# Changing a nanobody against RecX

The target is the bacterial regulatory protein RecX.

Target sequence: MTTPNHQIRCYSAALKMLMRREHSKLELFNKLQLKGYDDEIIDSAITQLVEQNYQSDERFAEAFILMRFNQGKGPVRIASELKLRGISSFNLSDFDWFKSAKEIRKKKFGDIVSLDFKEQAKQKRFLQSRGFNLDQINQSF

Starting nanobody, numbered sequentially rather than by an antibody scheme: QVQLVESGGGLVQAEGSLRLSCLVSGDISGYIFVGWYRQAPGKQREFVARITVAGVTIYADSVRGRFTISKDNSKKTLYLQMGSLQPEDTAVYYCRLYGDGTYWGQGTQVTVSS

In silico complex, binder last:
Amino acid sequence: MTTPNHQIRCYSAALKMLMRREHSKLELFNKLQLKGYDDEIIDSAITQLVEQNYQSDERFAEAFILMRFNQGKGPVRIASELKLRGISSFNLSDFDWFKSAKEIRKKKFGDIVSLDFKEQAKQKRFLQSRGFNLDQINQSF
Amino acid sequence: QVQLVESGGGLVQAEGSLRLSCLVSGDISGYIFVGWYRQAPGKQREFVARITVAGVTIYADSVRGRFTISKDNSKKTLYLQMGSLQPEDTAVYYCRLYGDGTYWGQGTQVTVSS
Repeated sequence: MTTPNHQIRCYSAALKMLMRREHSKLELFNKLQLKGYDDEIIDSAITQLVEQNYQSDERFAEAFILMRFNQGKGPVRIASELKLRGISSFNLSDFDWFKSAKEIRKKKFGDIVSLDFKEQAKQKRFLQSRGFNLDQINQSF
Repeated sequence: QVQLVESGGGLVQAEGSLRLSCLVSGDISGYIFVGWYRQAPGKQREFVARITVAGVTIYADSVRGRFTISKDNSKKTLYLQMGSLQPEDTAVYYCRLYGDGTYWGQGTQVTVSS
């Protein structure tokens, strides 16, 4: 005897999540497993949502990168966050990360480049925490 | 294509230990996780453990604390270290890769005698 209401509930829960925003396959898998659905039921639901083009890891990655770029995050951090969400292939080349690092520094600390060594180190640590690499940080000054 | 080959199964006494290996070959770019599943006679295949591409591990409640999943990316090998084995752990153990599709190995028998 099948459990068709479990399958419908799992699919509906996943679809509701996707209607709010893009999700990676891994995000959906983990959230549905936390809700108590068996792996086979989750697998069936996600497969169906992929076939219907309601789920796409590519669209998730694009939306995630744009969102984090707009929040002032750098590419090192974005790549790490995507990997945690099960995304190992993505494109960061549509953004000018050197320009972004410069704009984020200016927004936080002002347009004038400090000559004080301690102030520059503080600003570099901030940009590093945002996920910019050393070349991007250095050229932001 | 992706191929998965399990090894390391066998006969072990209760409270014993065993280490399973899964050699992964082929193009695995874009995989999401690899994991272990098991199927006892007359039962459905059940989840045991998985590890994501980022190294995050998840275990079934029945094995948490006794089993440890790990991977060696340079050897393309997934491991399952099984300790404190009990007769109810007797099953065929399968390696799985999940990505744009699902790939299974052929399985390796683990038998735990009392």

All structures and binding outcomes here are predictions, with no measurements behind them.

## Y98R

Q: What happens when Tyr98, in the nanobody's CDR3, becomes arginine?

A: Y98R is expected to be a much weaker binder, so the starting design remains the parent sequence. Tyr98 rests against Phe29 on a RecX helix, whereas the arginine variant cannot be placed reliably on the target. A flexible, charged side chain is probably a poor substitute for an aromatic ring here.

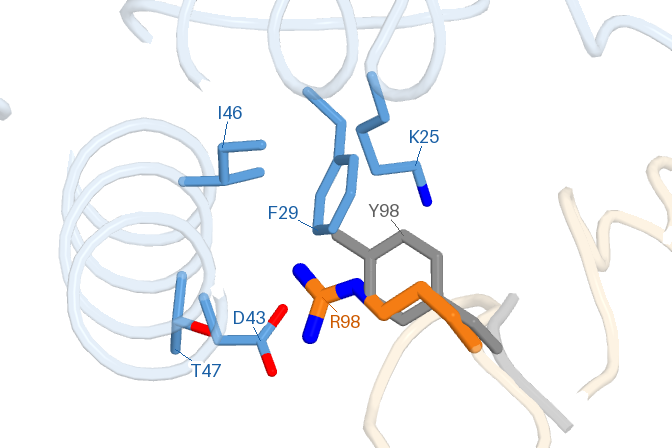
Y98R, with the old side chain in gray, the new one in orange, and RecX Lys25, Phe29, Asp43, Ile46 and Thr47 in blue. In every panel, a dashed line is a polar contact in that particular model; some don't hold up in repeat predictions, and the text doesn't count them.

## Y31L

Q: How does leucine compare with tyrosine at position 31 in CDR1?

A: Y31L comes out ahead in the prediction and becomes the parent sequence. Tyr31 only grazes RecX Ser88, and Leu31 has no lasting contact with the target, so the contacts do not explain the gain.

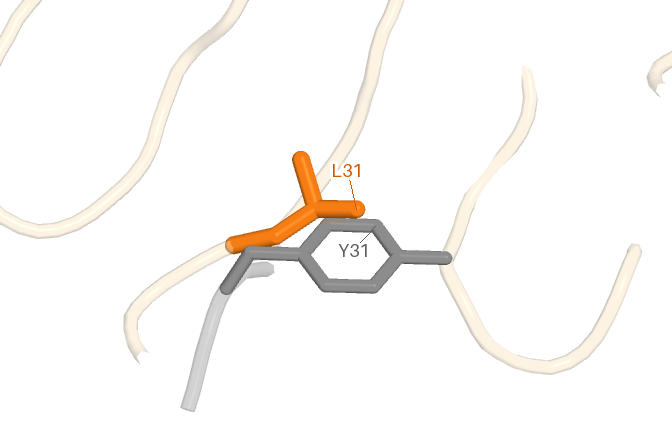
Y31L, with no RecX residue near enough to be drawn.

## Y98W

Q: What does tryptophan do in place of the nanobody's Tyr98?

A: Y98W is predicted to improve binding and is carried forward. Where tyrosine lay against RecX Phe29, tryptophan also reaches the target's Lys25 and Ile46 and donates a hydrogen bond to its Asp43. The larger ring system seems to suit this site, covering more nonpolar surface while offering an NH group to the nearby carboxylate.

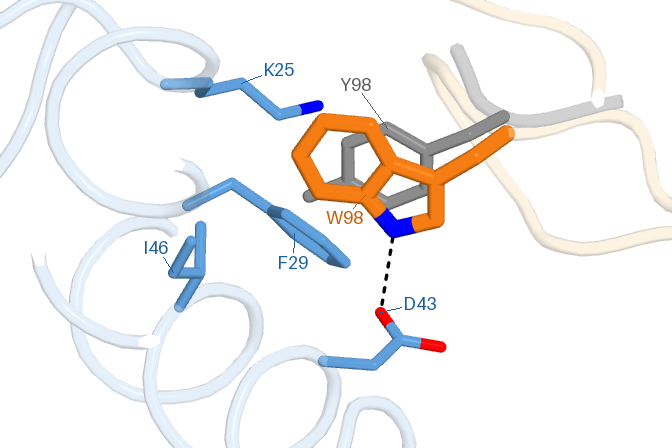
Y98W among RecX Lys25, Phe29, Asp43 and Ile46.

## I32R, R50K, T52S and W98F

Q: How does a variant combining I32R, R50K, T52S and W98F fare?

A: It comes out far behind in the prediction, and none of the changes is kept. Arg32 retains isoleucine's packing against RecX Lys25 and Leu26 and forms a salt bridge to RecX Asp57, but puts a positive charge beside that lysine. Lys50 keeps arginine's hydrogen bonds to RecX Asn30 and Gln33 without its packing on Phe29. Ser52 merely brushes RecX Leu26, where threonine sat snugly, and Phe98 gives up tryptophan's contacts with RecX Ile46 and Asp43.

New packing by Ala54 on RecX Lys83 and Arg96 on RecX Phe29 does not compensate. Repulsion and lost packing may both contribute, but no single change can be blamed.

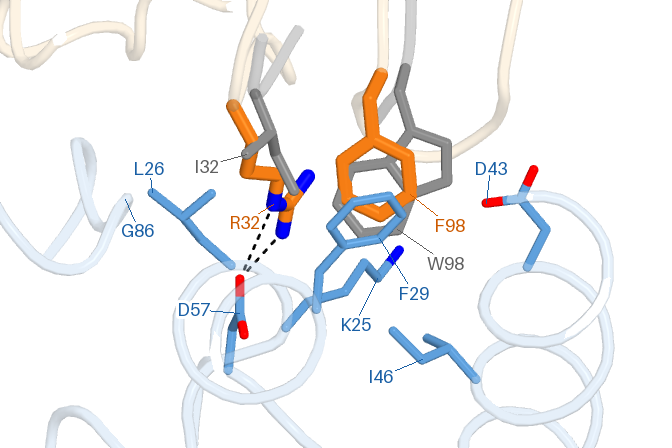
W98F and I32R with RecX Lys25, Leu26, Phe29, Asp43, Ile46, Asp57 and Gly86.

## R50F

Q: What follows from replacing Arg50 in CDR2 with phenylalanine?

A: R50F is expected to hurt binding badly and is dropped. Arg50 lies along RecX Phe29 and hydrogen-bonds to the target's Asn30 and Gln33, while the variant yields no dependable complex. A phenyl ring could offer packing, but it lacks the donors that those polar partners probably need.

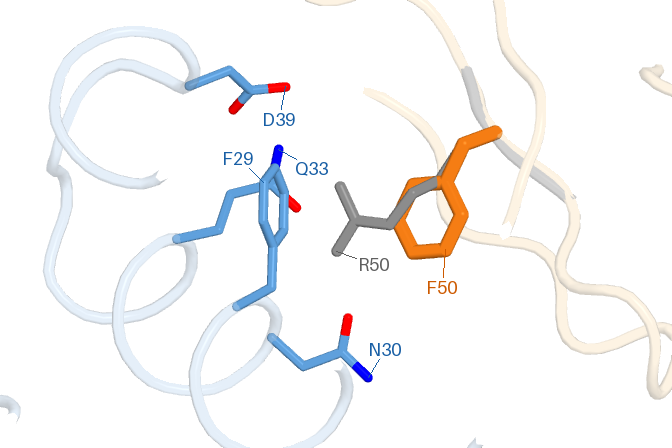
R50F laid onto the parent's pose, with RecX Phe29, Asn30, Gln33 and Asp39.

## R50S

Q: And if the nanobody's Arg50 becomes a small, polar serine?

A: R50S is predicted to impair binding severely, so arginine stays. No reliable binding arrangement emerges. Serine can form hydrogen bonds, but is presumably too short to cover RecX Phe29 and reach Asn30 and Gln33 as arginine does.

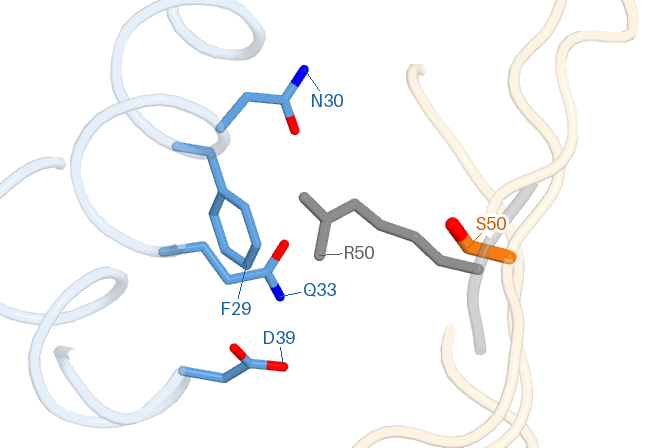
R50S beside RecX Phe29, Asn30, Gln33 and Asp39.

## I32V

Q: What is the effect of exchanging Ile32 in CDR1 for valine?

A: The I32V variant is expected to be a weaker binder and is set aside. Ile32 sits against both Lys25 and Leu26 of RecX, but valine, one carbon smaller, holds only Leu26. That carbon probably matters because it meets the nonpolar stem of the lysine.

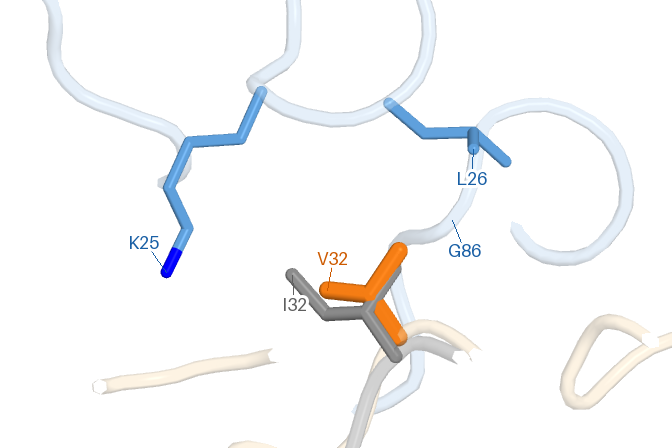
I32V with RecX Lys25, Leu26 and Gly86.

## V53I

Q: How does the opposite exchange, valine to isoleucine, fare at position 53 in CDR2?

A: V53I comes out about level in the prediction, and the parent sequence keeps valine. Val53 has no persistent target contact, whereas Ile53 meets RecX Lys83, Gly86 and Ser88, and the nanobody's Ala54 also settles against that lysine. Added contacts do not always bring a predicted gain.

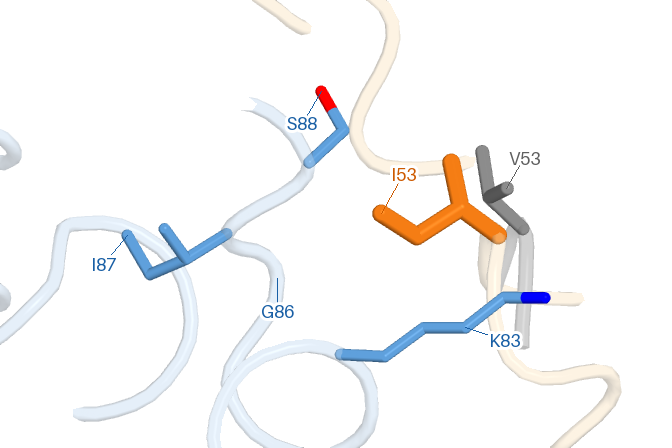
V53I next to RecX Lys83, Gly86, Ile87 and Ser88.

## V56G

Q: What happens when Val56 in CDR2 becomes glycine?

A: V56G is predicted to impair binding and is not kept. Valine has only a glancing contact with RecX Leu84, and glycine has no stable one. So small a loss hardly explains the result; glycine may also loosen the loop.

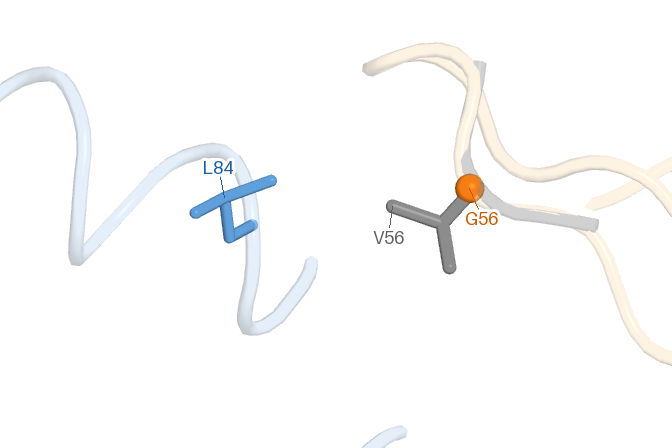
V56G near RecX Leu84.

## F33R, R50Y, T52V and R96L

Q: What comes of making F33R, R50Y, T52V and R96L together?

A: This variant is expected to be a far weaker binder, leaving the parent sequence as it was. In the parent, Phe33 and Arg50 lean on RecX Phe29, Arg50 hydrogen-bonds to RecX Asn30 and Gln33, Thr52 meets RecX Leu26, and Arg96 forms a salt bridge with RecX Asp43. The variant has no trustworthy placement, and the effects of its changes cannot be separated.

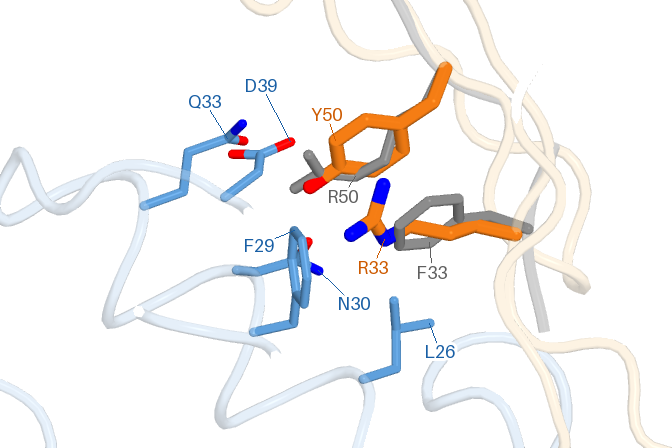
F33R and R50Y laid onto the parent's pose, with RecX Leu26, Phe29, Asn30, Gln33 and Asp39.

## G30R, V53I, T57L and G99S

Q: What comes of combining G30R, V53I, T57L and G99S?

A: The combination is expected to be a stronger binder, and all four changes enter the parent sequence. Gly30 and Val53 had no regular partners; now Arg30 skims RecX Ser88, and Ile53 nestles against RecX Lys83, Gly86 and Ser88. Position 57 makes no steady contact before or after. Ser99 only grazes RecX Lys25, to which Gly99 made a backbone hydrogen bond.

Elsewhere in the nanobody, Ser29 gains a backbone hydrogen bond to RecX Ser88, Phe33 reaches RecX Leu26 and Ala54 meets RecX Lys83, while Trp98 loses its hydrogen bond to RecX Asp43. A closer fit around the target's Gly86–Ser88 loop may explain the gain. No change earns individual credit, and V53I alone made little difference.

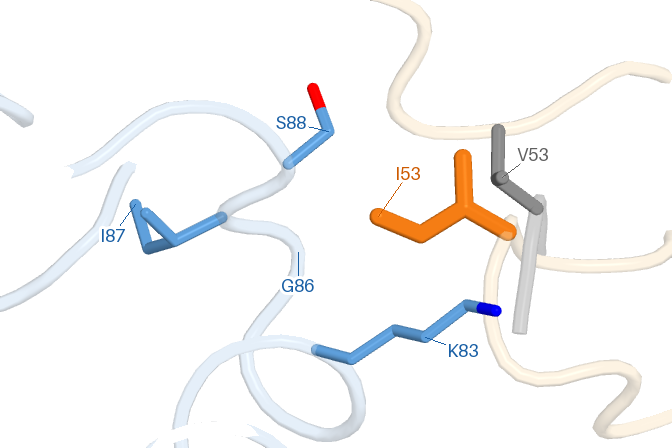
V53I with RecX Lys83, Gly86, Ile87 and Ser88.

## A54E

Q: How does glutamate fare in place of Ala54 in CDR2?

A: A54E falls far behind in the prediction, so alanine stays. Both side chains lie against RecX Lys83 and Leu84, but glutamate gains no salt bridge to the lysine, and the nanobody's Ile53 loses its packing on RecX Lys83 and Gly86. The larger, charged residue probably disturbs a close fit.

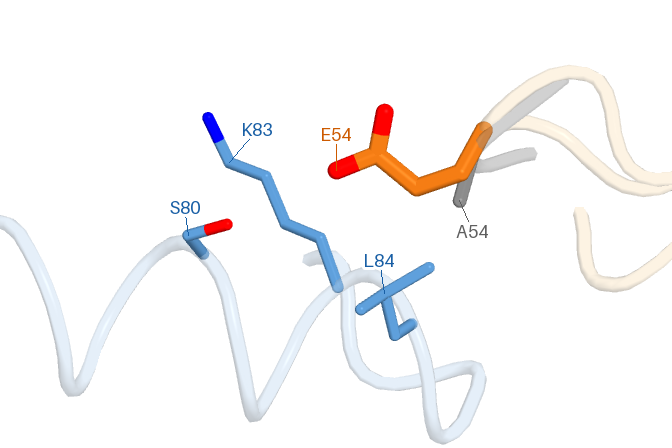
A54E beside RecX Ser80, Lys83 and Leu84.

## R50K

Q: What does lysine at the nanobody's position 50 do as a single change?

A: R50K is expected to hurt binding greatly and is discarded. Arginine's packing on RecX Phe29 and hydrogen bonds to Asn30 and Gln33 all fade to faint contacts. The nanobody's Phe33 also leaves RecX Leu26, although Ile53 picks up RecX Ile87. Positive charge appears insufficient without arginine's reach and its flat, hydrogen-bonding guanidinium group.

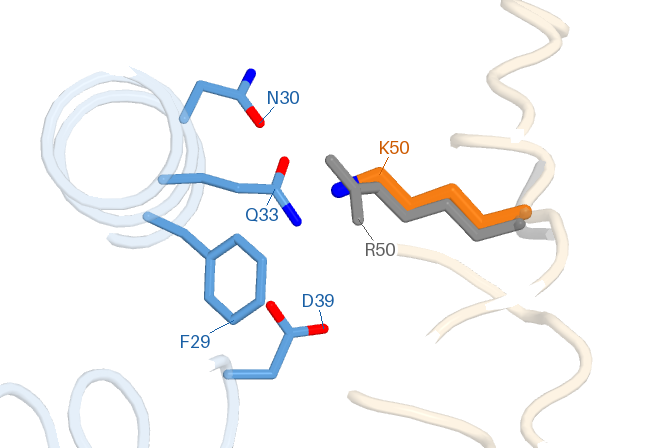
R50K with RecX Phe29, Asn30, Gln33 and Asp39.

## S99V

Q: What if Ser99 in CDR3 becomes valine?

A: The prediction puts S99V behind, and serine is retained. Either residue makes only slight contact with RecX Lys25, and the variant even adds a salt bridge from the nanobody's Asp100 to that lysine. The contacts leave this outcome unexplained.

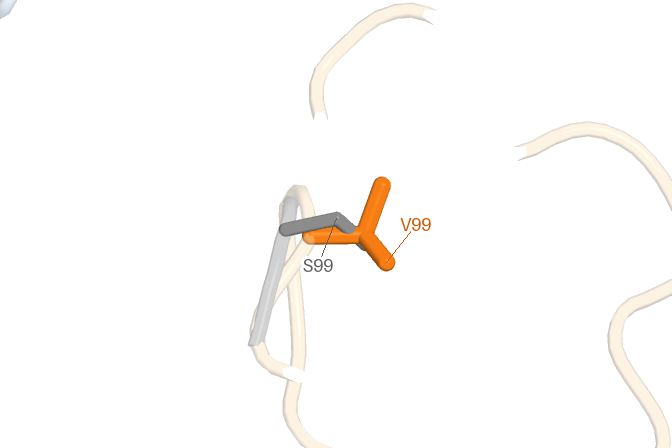
S99V, with no RecX residue close enough to be drawn.

## R50G

Q: How does glycine compare with the nanobody's Arg50?

A: A much weaker binder is expected from R50G, and the parent sequence stands. Glycine has no side chain to offer RecX Phe29, Asn30 or Gln33, and the variant finds no convincing position on the target. This fits the inference that the site needs packing and hydrogen bonding together.

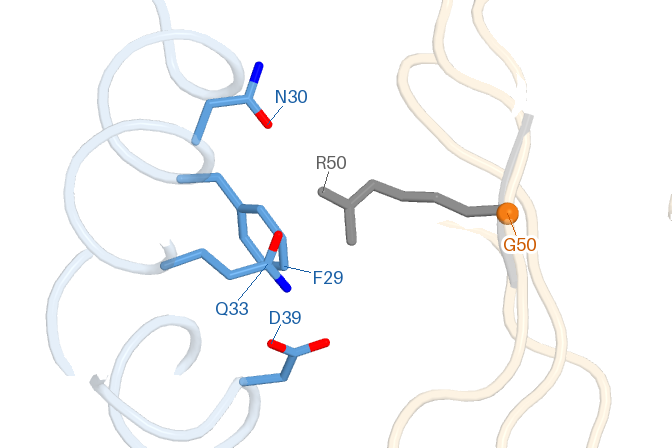
R50G laid onto the parent's pose, with RecX Phe29, Asn30, Gln33 and Asp39.

## I32S

Q: What does serine do in place of the nanobody's Ile32?

A: I32S is predicted to impair binding sharply and is not adopted. Isoleucine covers RecX Lys25 and Leu26, whereas with serine the complex cannot be modelled with confidence. Taken with the milder setback from valine, this suggests a need for nonpolar bulk.

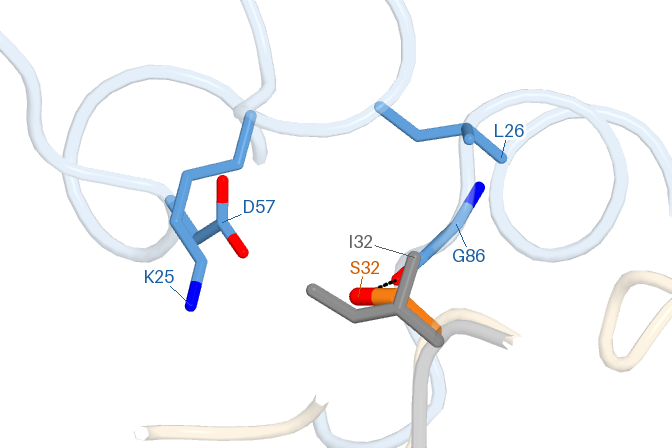
I32S with RecX Lys25, Leu26, Asp57 and Gly86.

## L31Y

Q: What happens if the nanobody's Leu31 returns to tyrosine?

A: L31Y comes out far behind in the prediction, so leucine stays. In this parent, Leu31 lightly touches RecX Gly86 and Ser88, while Tyr31 has no consistent partner. Ser29 loses its backbone hydrogen bond to RecX Ser88, and Phe33 its packing on RecX Leu26.

The variant does gain salt bridges from Arg96 to RecX Asp39 and from Asp100 to RecX Lys25, plus a hydrogen bond from Trp98 to RecX Asp43. Leucine is nonetheless favored in both backgrounds tried, perhaps through its effect on the shape of CDR1.

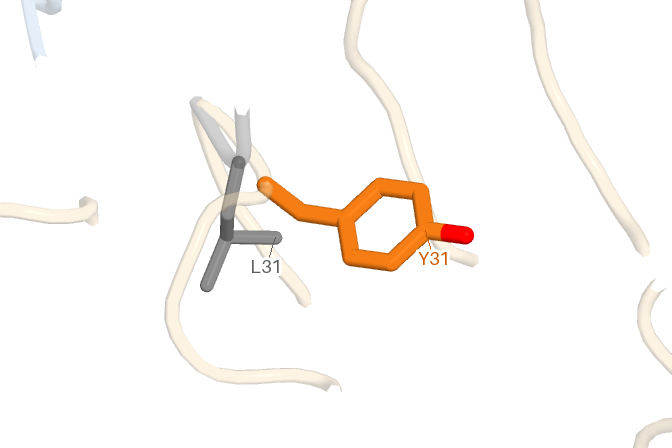
L31Y, with no RecX residue near enough to appear.

## L31D, A54L, R96K and W98Y

Q: How does a variant carrying L31D, A54L, R96K and W98Y fare?

A: Together these changes are expected to hurt binding severely, and none is kept. In the parent, Leu31 brushes RecX Gly86 and Ser88, Ala54 fits against RecX Lys83 and Leu84, Arg96 pairs with RecX Asp43, and Trp98 covers RecX Lys25, Phe29 and Ile46. No reliable complex emerges for the variant. Undoing Y98W plausibly contributes, but its share is unknown.

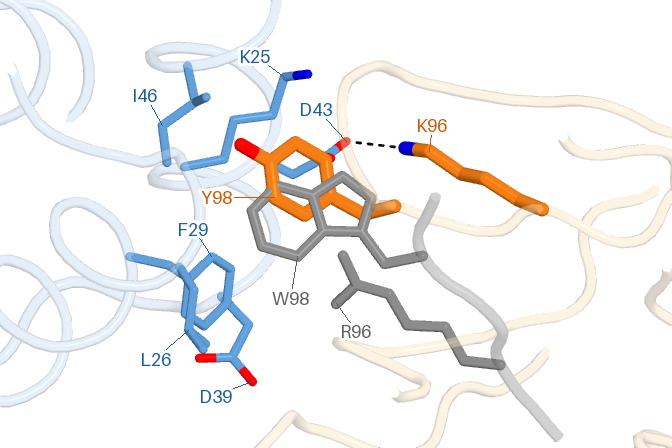
W98Y and R96K with RecX Lys25, Leu26, Phe29, Asp39, Asp43 and Ile46.

## The final design

The best design comes from the variant that added G30R, V53I, T57L and G99S to Y31L and Y98W. It is expected to be a much stronger binder than the starting nanobody, and its interface is predicted with confidence.

Final sequence: QVQLVESGGGLVQAEGSLRLSCLVSGDISRLIFVGWYRQAPGKQREFVARITIAGVLIYADSVRGRFTISKDNSKKTLYLQMGSLQPEDTAVYYCRLWSDGTYWGQGTQVTVSS

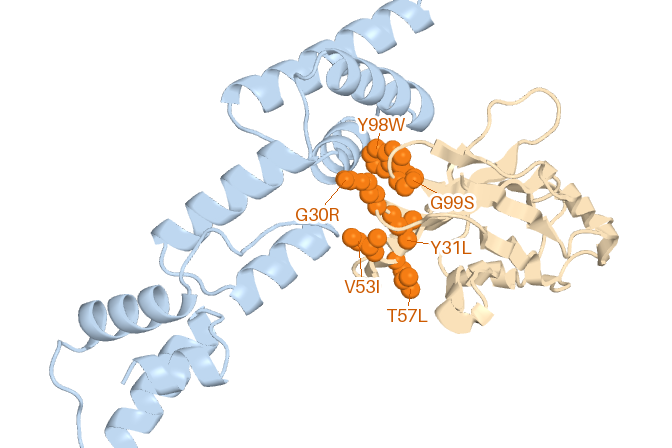
The final complex, with RecX in pale blue, the nanobody in pale orange, and side chains that differ from the start as orange spheres.

## What RecX wants from a binder

The predictions favor covering the helical patch formed by RecX Lys25, Leu26, Phe29 and Ile46. The nanobody does this with a large aromatic at Trp98, a bulky aliphatic at Ile32 and the ring of Phe33. At its position 50 they strongly favor arginine, which combines packing with hydrogen bonds to RecX Asn30 and Gln33.

The target's acidic residues take polar partners in the model: Arg96 pairs with RecX Asp43, framework Arg45 with RecX Glu40, and framework Tyr37 with RecX Asp39. None of these nanobody positions was varied alone.

Near RecX Lys83–Ser88, the favored design has a small Ala54, a nonpolar Ile53 (neutral as a lone change) and a backbone hydrogen bond from Ser29. The predictions also prefer the nanobody's Leu31 to tyrosine, Val56 to glycine and Ser99 to valine, despite their slight contacts.

They argue against replacing the nanobody's Arg50, even with lysine, shrinking Ile32, or putting arginine at position 98 or glutamate at position 54. Overall, they favor well-fitted packing, and an added salt bridge is no assurance of a gain.